# Designing a minibinder for a Collinsella intestinalis NusG family protein

The target is a transcription termination/antitermination NusG family protein from Collinsella intestinalis, possibly a single domain of it.

Target sequence: MWYVIQVITGKEQKTVESILDVVPHEVLQECFFPQYTTEIKIKGQWVAIDKPMFPGYLIAVTDDPYGLDRELHKLNLFARIVSQGRVLLPLDQSDIKIIDSCTEPGHRVIPMSRGFKVGDSVSIDRGPLVGQQARIKRINRRKSTALIELNLCGRIVSARMGLALISADGGGSHIGT

Starting minibinder: QPLTANERQFFANLRNLRRVVARVARREGLSPAEERAAFRAAAREQFPDDFAEPGEDDDEIEARFSRLFARFLREN

A model of the two together, with the target as the first chain:
Amino acid sequence: MWYVIQVITGKEQKTVESILDVVPHEVLQECFFPQYTTEIKIKGQWVAIDKPMFPGYLIAVTDDPYGLDRELHKLNLFARIVSQGRVLLPLDQSDIKIIDSCTEPGHRVIPMSRGFKVGDSVSIDRGPLVGQQARIKRINRRKSTALIELNLCGRIVSARMGLALISADGGGSHIGT
Amino acid sequence: QPLTANERQFFANLRNLRRVVARVARREGLSPAEERAAFRAAAREQFPDDFAEPGEDDDEIEARFSRLFARFLREN
Repeated sequence: MWYVIQVITGKEQKTVESILDVVPHEVLQECFFPQYTTEIKIKGQWVAIDKPMFPGYLIAVTDDPYGLDRELHKLNLFARIVSQGRVLLPLDQSDIKIIDSCTEPGHRVIPMSRGFKVGDSVSIDRGPLVGQQARIKRINRRKSTALIELNLCGRIVSARMGLALISADGGGSHIGT
Repeated sequence: QPLTANERQFFANLRNLRRVVARVARREGLSPAEERAAFRAAAREQFPDDFAEPGEDDDEIEARFSRLFARFLREN
């Protein structure tokens, strides 16, 4: 099962390292923060860069979430499994699929999606956003990102993913916010 | 003064960006001055528009970026 761990924003990598250093593998199969690839322009060249998909959150894969929770409380850092009362909340399969279908253990980086803008319409034909257009709240063509809506443990959250669009119609139509 | 959550995320992004720019600079043979200029330019492009205040013009946005970027260089 997959669980969400709340951590301090900006300390995701250090917190993952600390958890993996201390928590026994018998209670923790995998711990990561999902990232996404986008592109930036440096000296006229497009260069790939990976960024946190969910600033302030980690994903834990465990068969013993309550054992993991006990181990996390022993650490001298802030890391708490998302819960409702005393119940630790697992991710449902639709949330897991968005990440697990396009990534692998040890490399939890969501690749860029690609598509076309035709007039005011967007058609995504490659990558994780295929079939997910209803989740897209905004597209930033200059930064090659899409802002999407996800349902994490019953909470609506915003996340960014990489999206590159090519204008197919030859018109100057802007795809927007 | 403590950083907000958004400012902490921006600084984390800047640390990552600096590593990427350094890799490009090494590959392309950039001088230290060229590398610093490339880093600042890339950081400005990445500066979140959601930091803009209502009615803030481009000069005010640039001033806020410059203050945050200068703070990043002092502390990181």

All structures and binding effects described here come from computation, not from experiment.

## The first two binder helices and their connecting loop

What happens when the starting binder receives V24I, E28D, Q46F and D49N?

The modelled interaction gets much weaker, so the start remains the incumbent, the best design so far. There, V24 rests against target I42 and V47, and E28 hydrogen-bonds to target Q45. Binder Q46 lies on target I40 and hydrogen-bonds to K51, while D49 grazes target R142 and K143. Phenylalanine cannot make Q46's hydrogen bond, but the mutant cannot be placed reliably, and no single cause stands out.

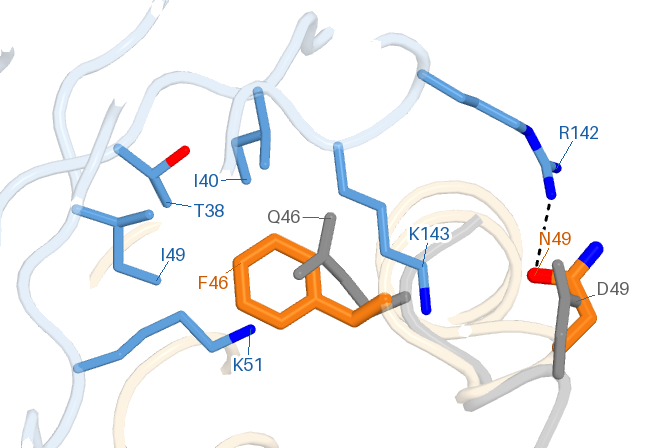
Q46F and D49N near target I40, K51, R142 and K143, with old side chains in gray, new ones in orange and target residues in blue. Throughout, dashed lines are the polar contacts of just the one model drawn; the description keeps to bonds found in a majority of the models.

How does the binder fare with A12I and V20R?

This pair is strongly disfavored by the calculation. In the incumbent's first helix, A12 sits against target G10 and V20 against target I49. The mutant's position is uncertain, but isoleucine may crowd the glycine, and a charged arginine seems a poor partner for a hydrocarbon side chain.

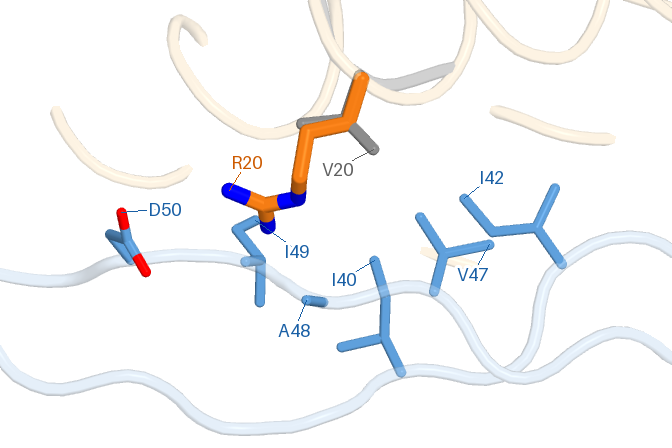
V20R, overlaid on the earlier design's pose, near target I42, V47 and I49.

What do N16K, R27L, E45D and F47Q do together?

The mutant underperforms in silico and has no dependable pose. Originally, N16 touches target I49 and hydrogen-bonds to the backbone of target D50, while R27 hydrogen-bonds to target Q45. On the second helix, E45 forms a salt bridge with target R142, and F47's backbone bonds to target K143. Altering the length or chemistry of these side chains could upset several polar links at once.

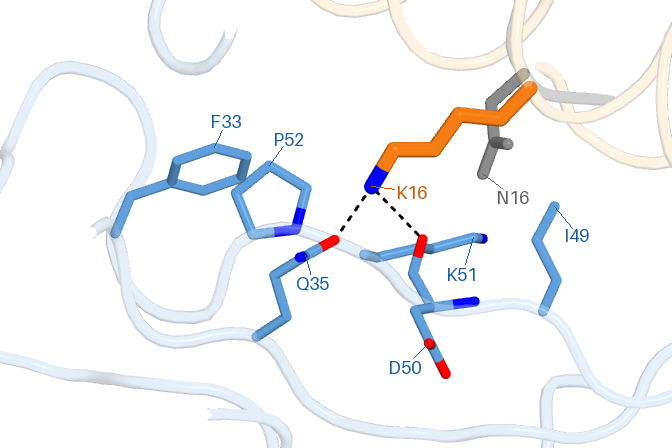
N16K beside target I49, D50 and K51.

And if R27L is paired with V20P?

The binder is less likely to bind, by the model. P20 keeps the valine's contact with target I49 and adds V47, but L27 cannot hydrogen-bond to target Q45 and finds no lasting partner. Binder N16 and L17 also come off target I49, and V24 leaves target V47. Proline lacks the backbone NH a helix needs, so local distortion may contribute.

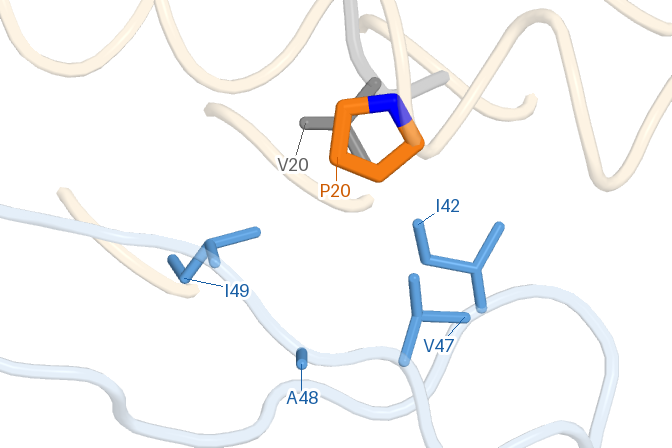
V20P near target V47 and I49.

What is the effect of A5G with E28Y?

They are predicted to destabilize the complex, and the binding geometry becomes unclear. A5 only brushes target T9, whereas E28 hydrogen-bonds to target Q45. Glycine may loosen the start of the helix, or the bulky tyrosine may fail to reproduce the glutamate's bond.

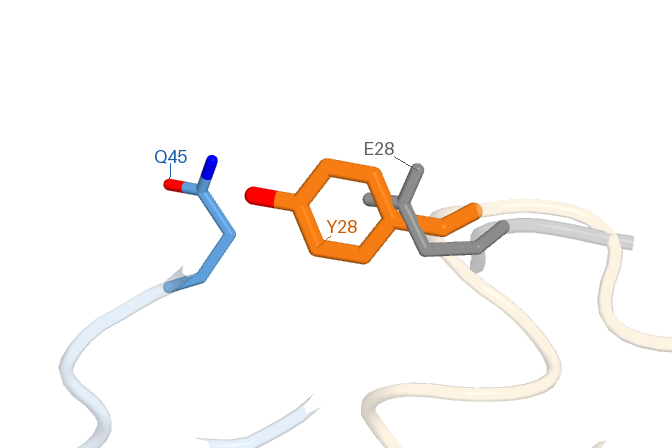
E28Y and target Q45.

How do Q9N, R27G, L30I and E45R compare with the incumbent?

They underperform by a wide margin in silico. The incumbent sets Q9 against target P55, R27 against target Q45, the loop residue L30 against target K43 and E45 against target R142. The mutations shorten the first side chain, remove the second, reshape the third and reverse the charge of the fourth. With no trustworthy pose, their effects cannot be separated.

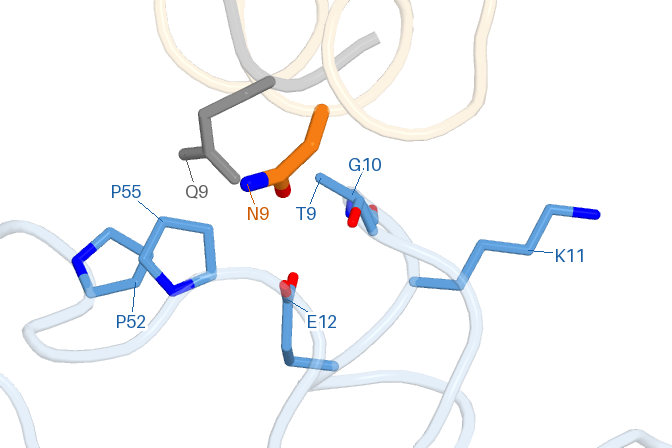
Q9N, superimposed on the earlier design's pose, near target T9, G10 and P55.

What about swapping two acids for their amides, with E28Q and D49N?

The calculation disfavors the swap and leaves the docking uncertain. Both side chains keep their size but lose their charge. E28 bonds to target Q45, next to a lysine-rich stretch, and D49 lies at the edge of target R142 and K143. Negative charge may therefore help near these basic surfaces, at one position or both.

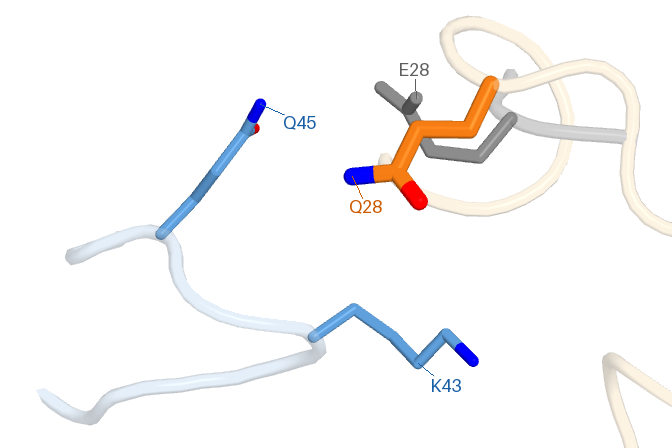
E28Q near target K43 and Q45.

Where do Q9I and Q46G leave the binder?

It is far less likely to bind, by the model, which finds no convincing placement. Q9 lies against target P55, and a branched isoleucine may fit there differently. Glycine removes the side chain with which Q46 reaches target I40 and K51, and could also make the second helix more flexible.

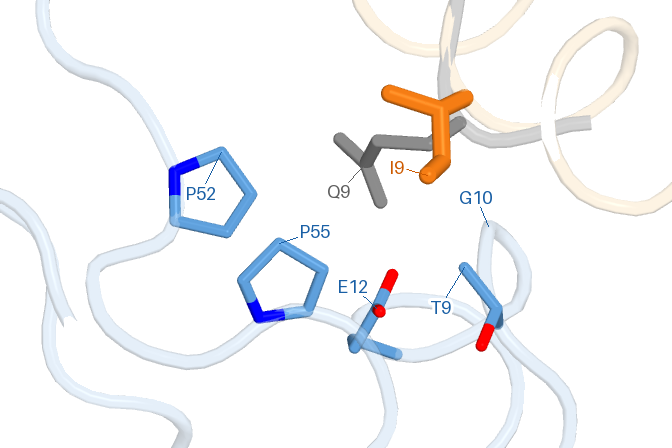
Q9I near target T9, G10 and P55.

What comes of the conservative changes R8K and E28N?

The modelled interaction weakens sharply. Binder R8 hydrogen-bonds to the backbone of target T9, and E28 to target Q45. Lysine keeps the charge but lacks arginine's broad hydrogen-bonding head, and asparagine is shorter than glutamate and neutral. Reach and geometry may matter, though the mutant's pose is too doubtful to confirm it.

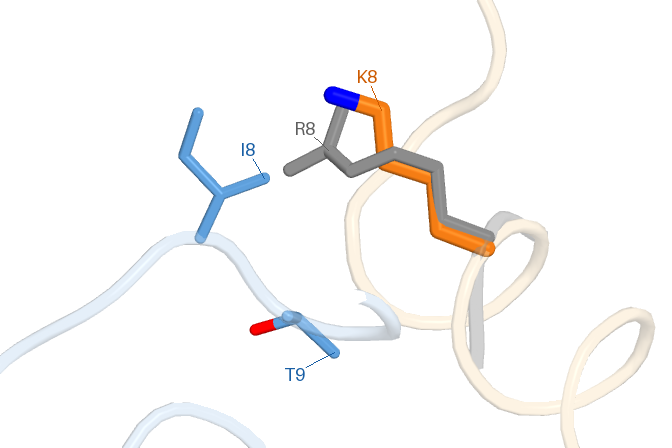
R8K beside target I8 and T9.

How does the model respond to A5L and V21A?

It strongly disfavors them and cannot settle on a pose. Binder A5 makes only glancing contact with target T9, as does V21 with target I42. Such marginal contacts do not explain so large an effect.

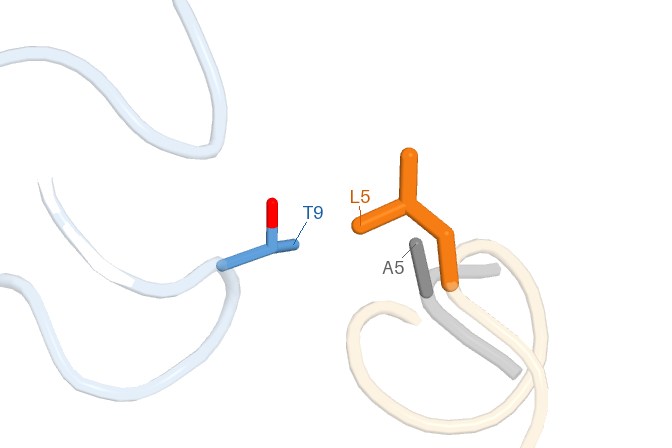
A5L, laid over the earlier design's pose, next to target T9.

## The surface around target residues 40 to 51

What do N13F and A42V bring?

The modelled interaction gets much stronger, and this mutant becomes the incumbent, carrying both mutations forward. N13 hardly reaches target P52, whereas F13 lies against target K51, whose long hydrocarbon stem can suit an aromatic ring. Binder A42 has no consistent partner, but the larger V42 meets target I42.

Polar contacts shift too: binder Q46 moves its hydrogen bond from target K51 to K143, and E45 loses its salt bridge to target R142. The added nonpolar packing plausibly outweighs that loss, although neither mutation is tested alone.

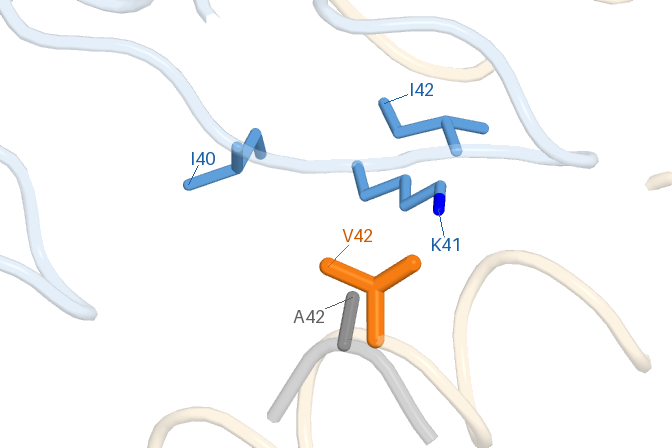
A42V near target I40, K41 and I42.

What happens when V24F and E45R are added to this incumbent?

The mutant underperforms heavily in silico, and neither mutation is kept. V24 is nestled against target I42 and V47, while E45 now only skims target K41. The changes bring a larger ring and a reversed charge, but without a reliable pose the contacts offer no explanation.

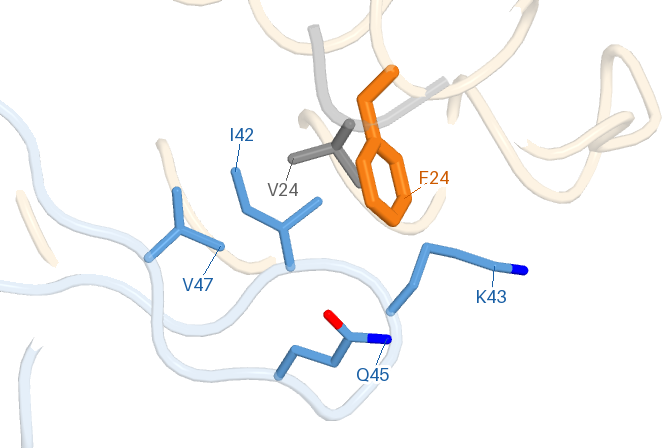
V24F, overlaid on the earlier design's pose, among target I42, K43, Q45 and V47.

How does the combination A5P, V24L, E28K and E45L fare?

It is predicted to destabilize the complex severely, leaving no clear binding mode. Binder A5 and E45 have only faint contacts, with target T9 and K41, and leucine preserves V24's nonpolar character beside target I42 and V47. E28K puts a positive charge on the hydrogen-bond partner of target Q45, making it one suspect among four.

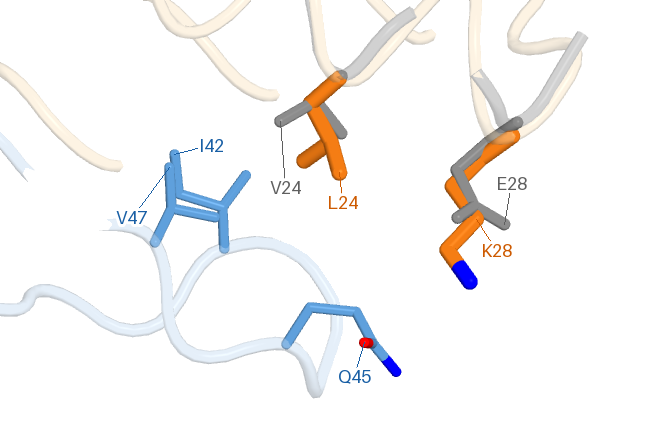
V24L and E28K near target I42, Q45 and V47.

What follows from V20A, V24Q, L30A and Q46A?

Binding becomes far less likely, by the model, and the pose is unresolved. The alanines trim side chains that meet target I49, K43 and K143, respectively, while glutamine brings a polar group to target I42 and V47. The combined loss of nonpolar coverage is a reasonable explanation.

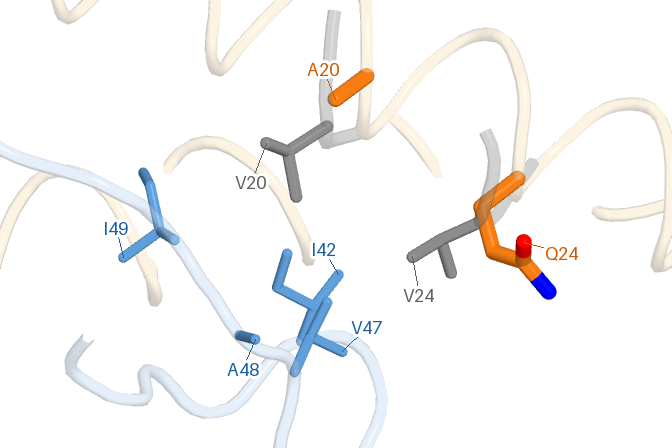
V20A and V24Q, superimposed on the earlier design's pose, near target I42, V47 and I49.

What if A5L is combined with Q46G?

The calculation again disfavors the mutant strongly and gives no firm placement. A5 remains peripheral, near target T9, while glycine removes Q46's means of hydrogen-bonding to target K143. Each mutation has appeared in an earlier, much weaker prediction, so either could be responsible.

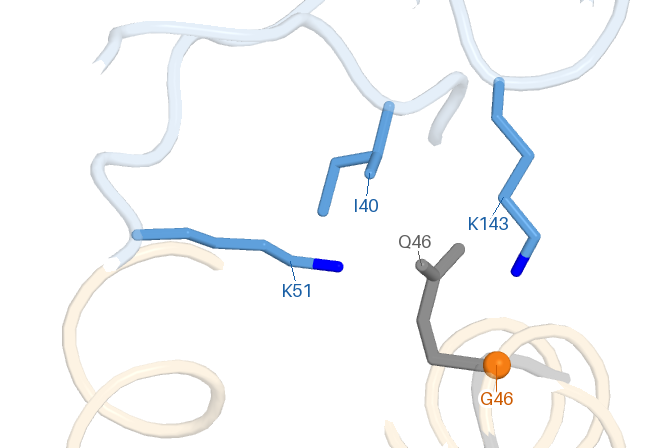
Q46G near target I40, K51 and K143.

How do V24F and E45R behave alongside F39Y and S66D?

This mutant outperforms the incumbent in silico and replaces it, with all four mutations retained. F24 keeps the valine's contacts with target I42 and V47 and extends to K43 and Q45, as suits a broad ring. R45 turns a faint touch on target K41 into a hydrogen bond to its backbone, although binder Q46 loses its bond to target K143.

Neither position 39, on the second helix, nor position 66, on the third, steadily touches the target before or after. Yet V24F and E45R fare far worse without these two mutations. One or both may act through the binder's own fold, something the interface contacts cannot show.

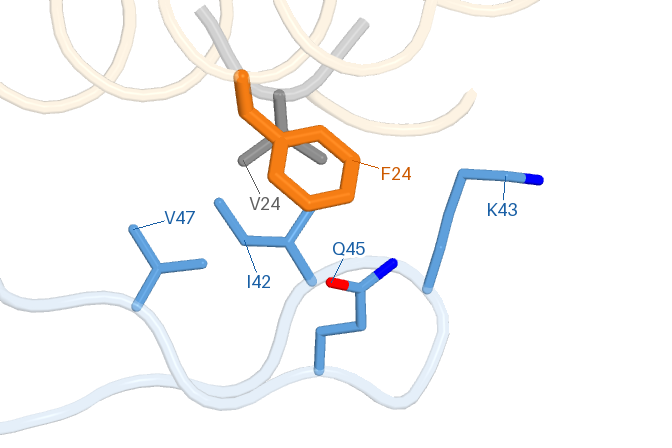
V24F among target I42, K43, Q45 and V47.

What do N16R, V21M, L30Q and D50Y do to this design?

The modelled interaction becomes much weaker, and its geometry uncertain. In the incumbent, N16 bonds to the backbone of target D50, V21 grazes target I42 and L30 leans on target K43. The binder's own D50 forms salt bridges with target K51 and K143. Tyrosine cannot supply that charge, which may add to the cost of changing N16 and L30.

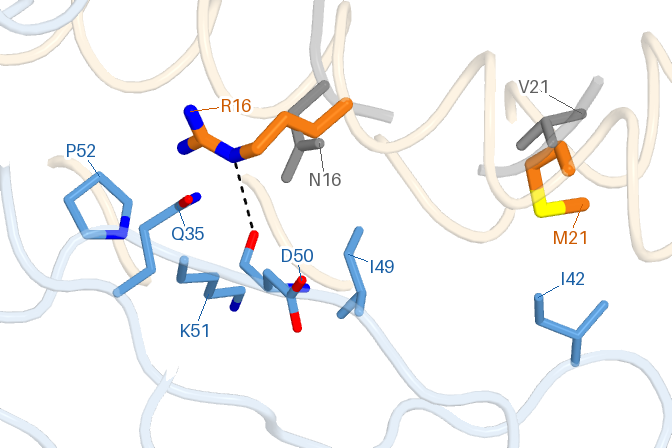
N16R and V21M near target I42, I49 and D50.

What results from F13K together with the reversions V42A, R45E and D66S?

They are predicted to destabilize the complex greatly. K13 gives up the ring's contact with target K51, perhaps through charge repulsion. A42 no longer holds target I42, E45 loses the bond to the backbone of target K41, and position 66 still makes no steady contact.

Further away, binder R8 releases target I8 and T9, and D49 loses a salt bridge to target R142. Binder Q46 gains contact with target I40, evidently too little to compensate. The result fits a role for the earlier mutations without isolating any of them.

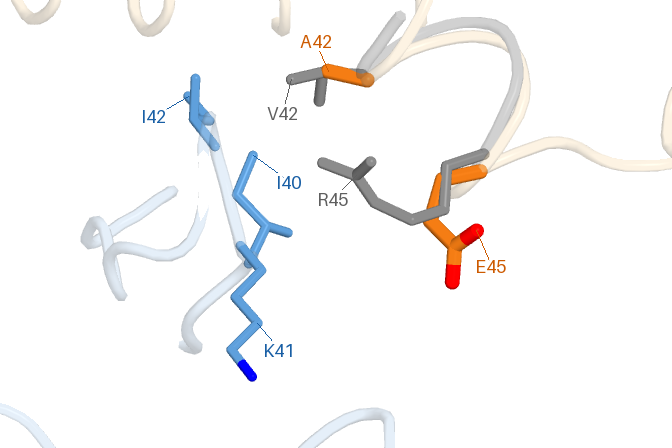
R45E and V42A near target I40, K41 and I42.

## The whole interface

Which design comes out best?

It is the binder carrying N13F, V24F, F39Y, A42V, E45R and S66D. The calculation favors it strongly over the start and is confident of its interface.

Final sequence: QPLTANERQFFAFLRNLRRVVARFARREGLSPAEERAAYRAVARRQFPDDFAEPGEDDDEIEARFDRLFARFLREN

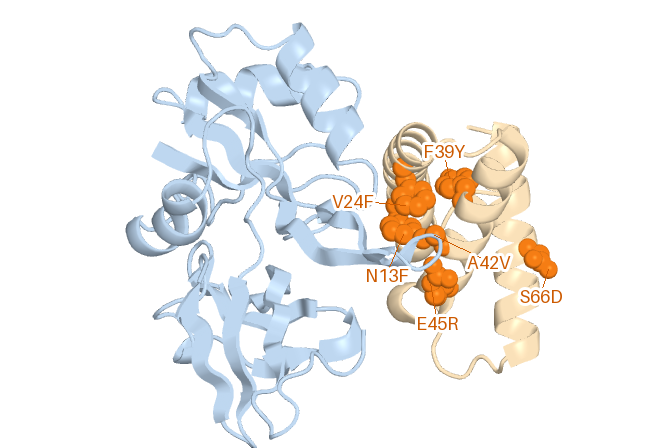
The whole final complex, with the target in pale blue, the binder in pale orange and side chains that differ from the start as orange spheres.

What does this target want from a binder?

The predictions favor nonpolar coverage of the target's exposed strands. Binder V20 covers target I49, F24 spans target I42, K43, Q45 and V47, and V42 adds to the packing on target I42. Binder F13 lies along target K51, with L30 and A38 against target K43. The combination of F24 and R45 is favored only in the company of Y39 and D66.

Around this core, the favored design places hydrogen-bond donors at the target backbone: R8 at T9, N16 at D50 and R45 at K41. It keeps a small A12 against target G10, Q9 against target T9 and P55, and E28 bonded to target Q45. The binder's acidic D49 and D50 complement target R142, K143 and K51.

The predictions argue against stripping side chains from the nonpolar core, making it polar, putting proline or glycine into the contact helices, and replacing the acids at binder positions 28, 49 and 50. Since every mutant changes several residues, these preferences are inferred from combinations and remain uncertain for any single position.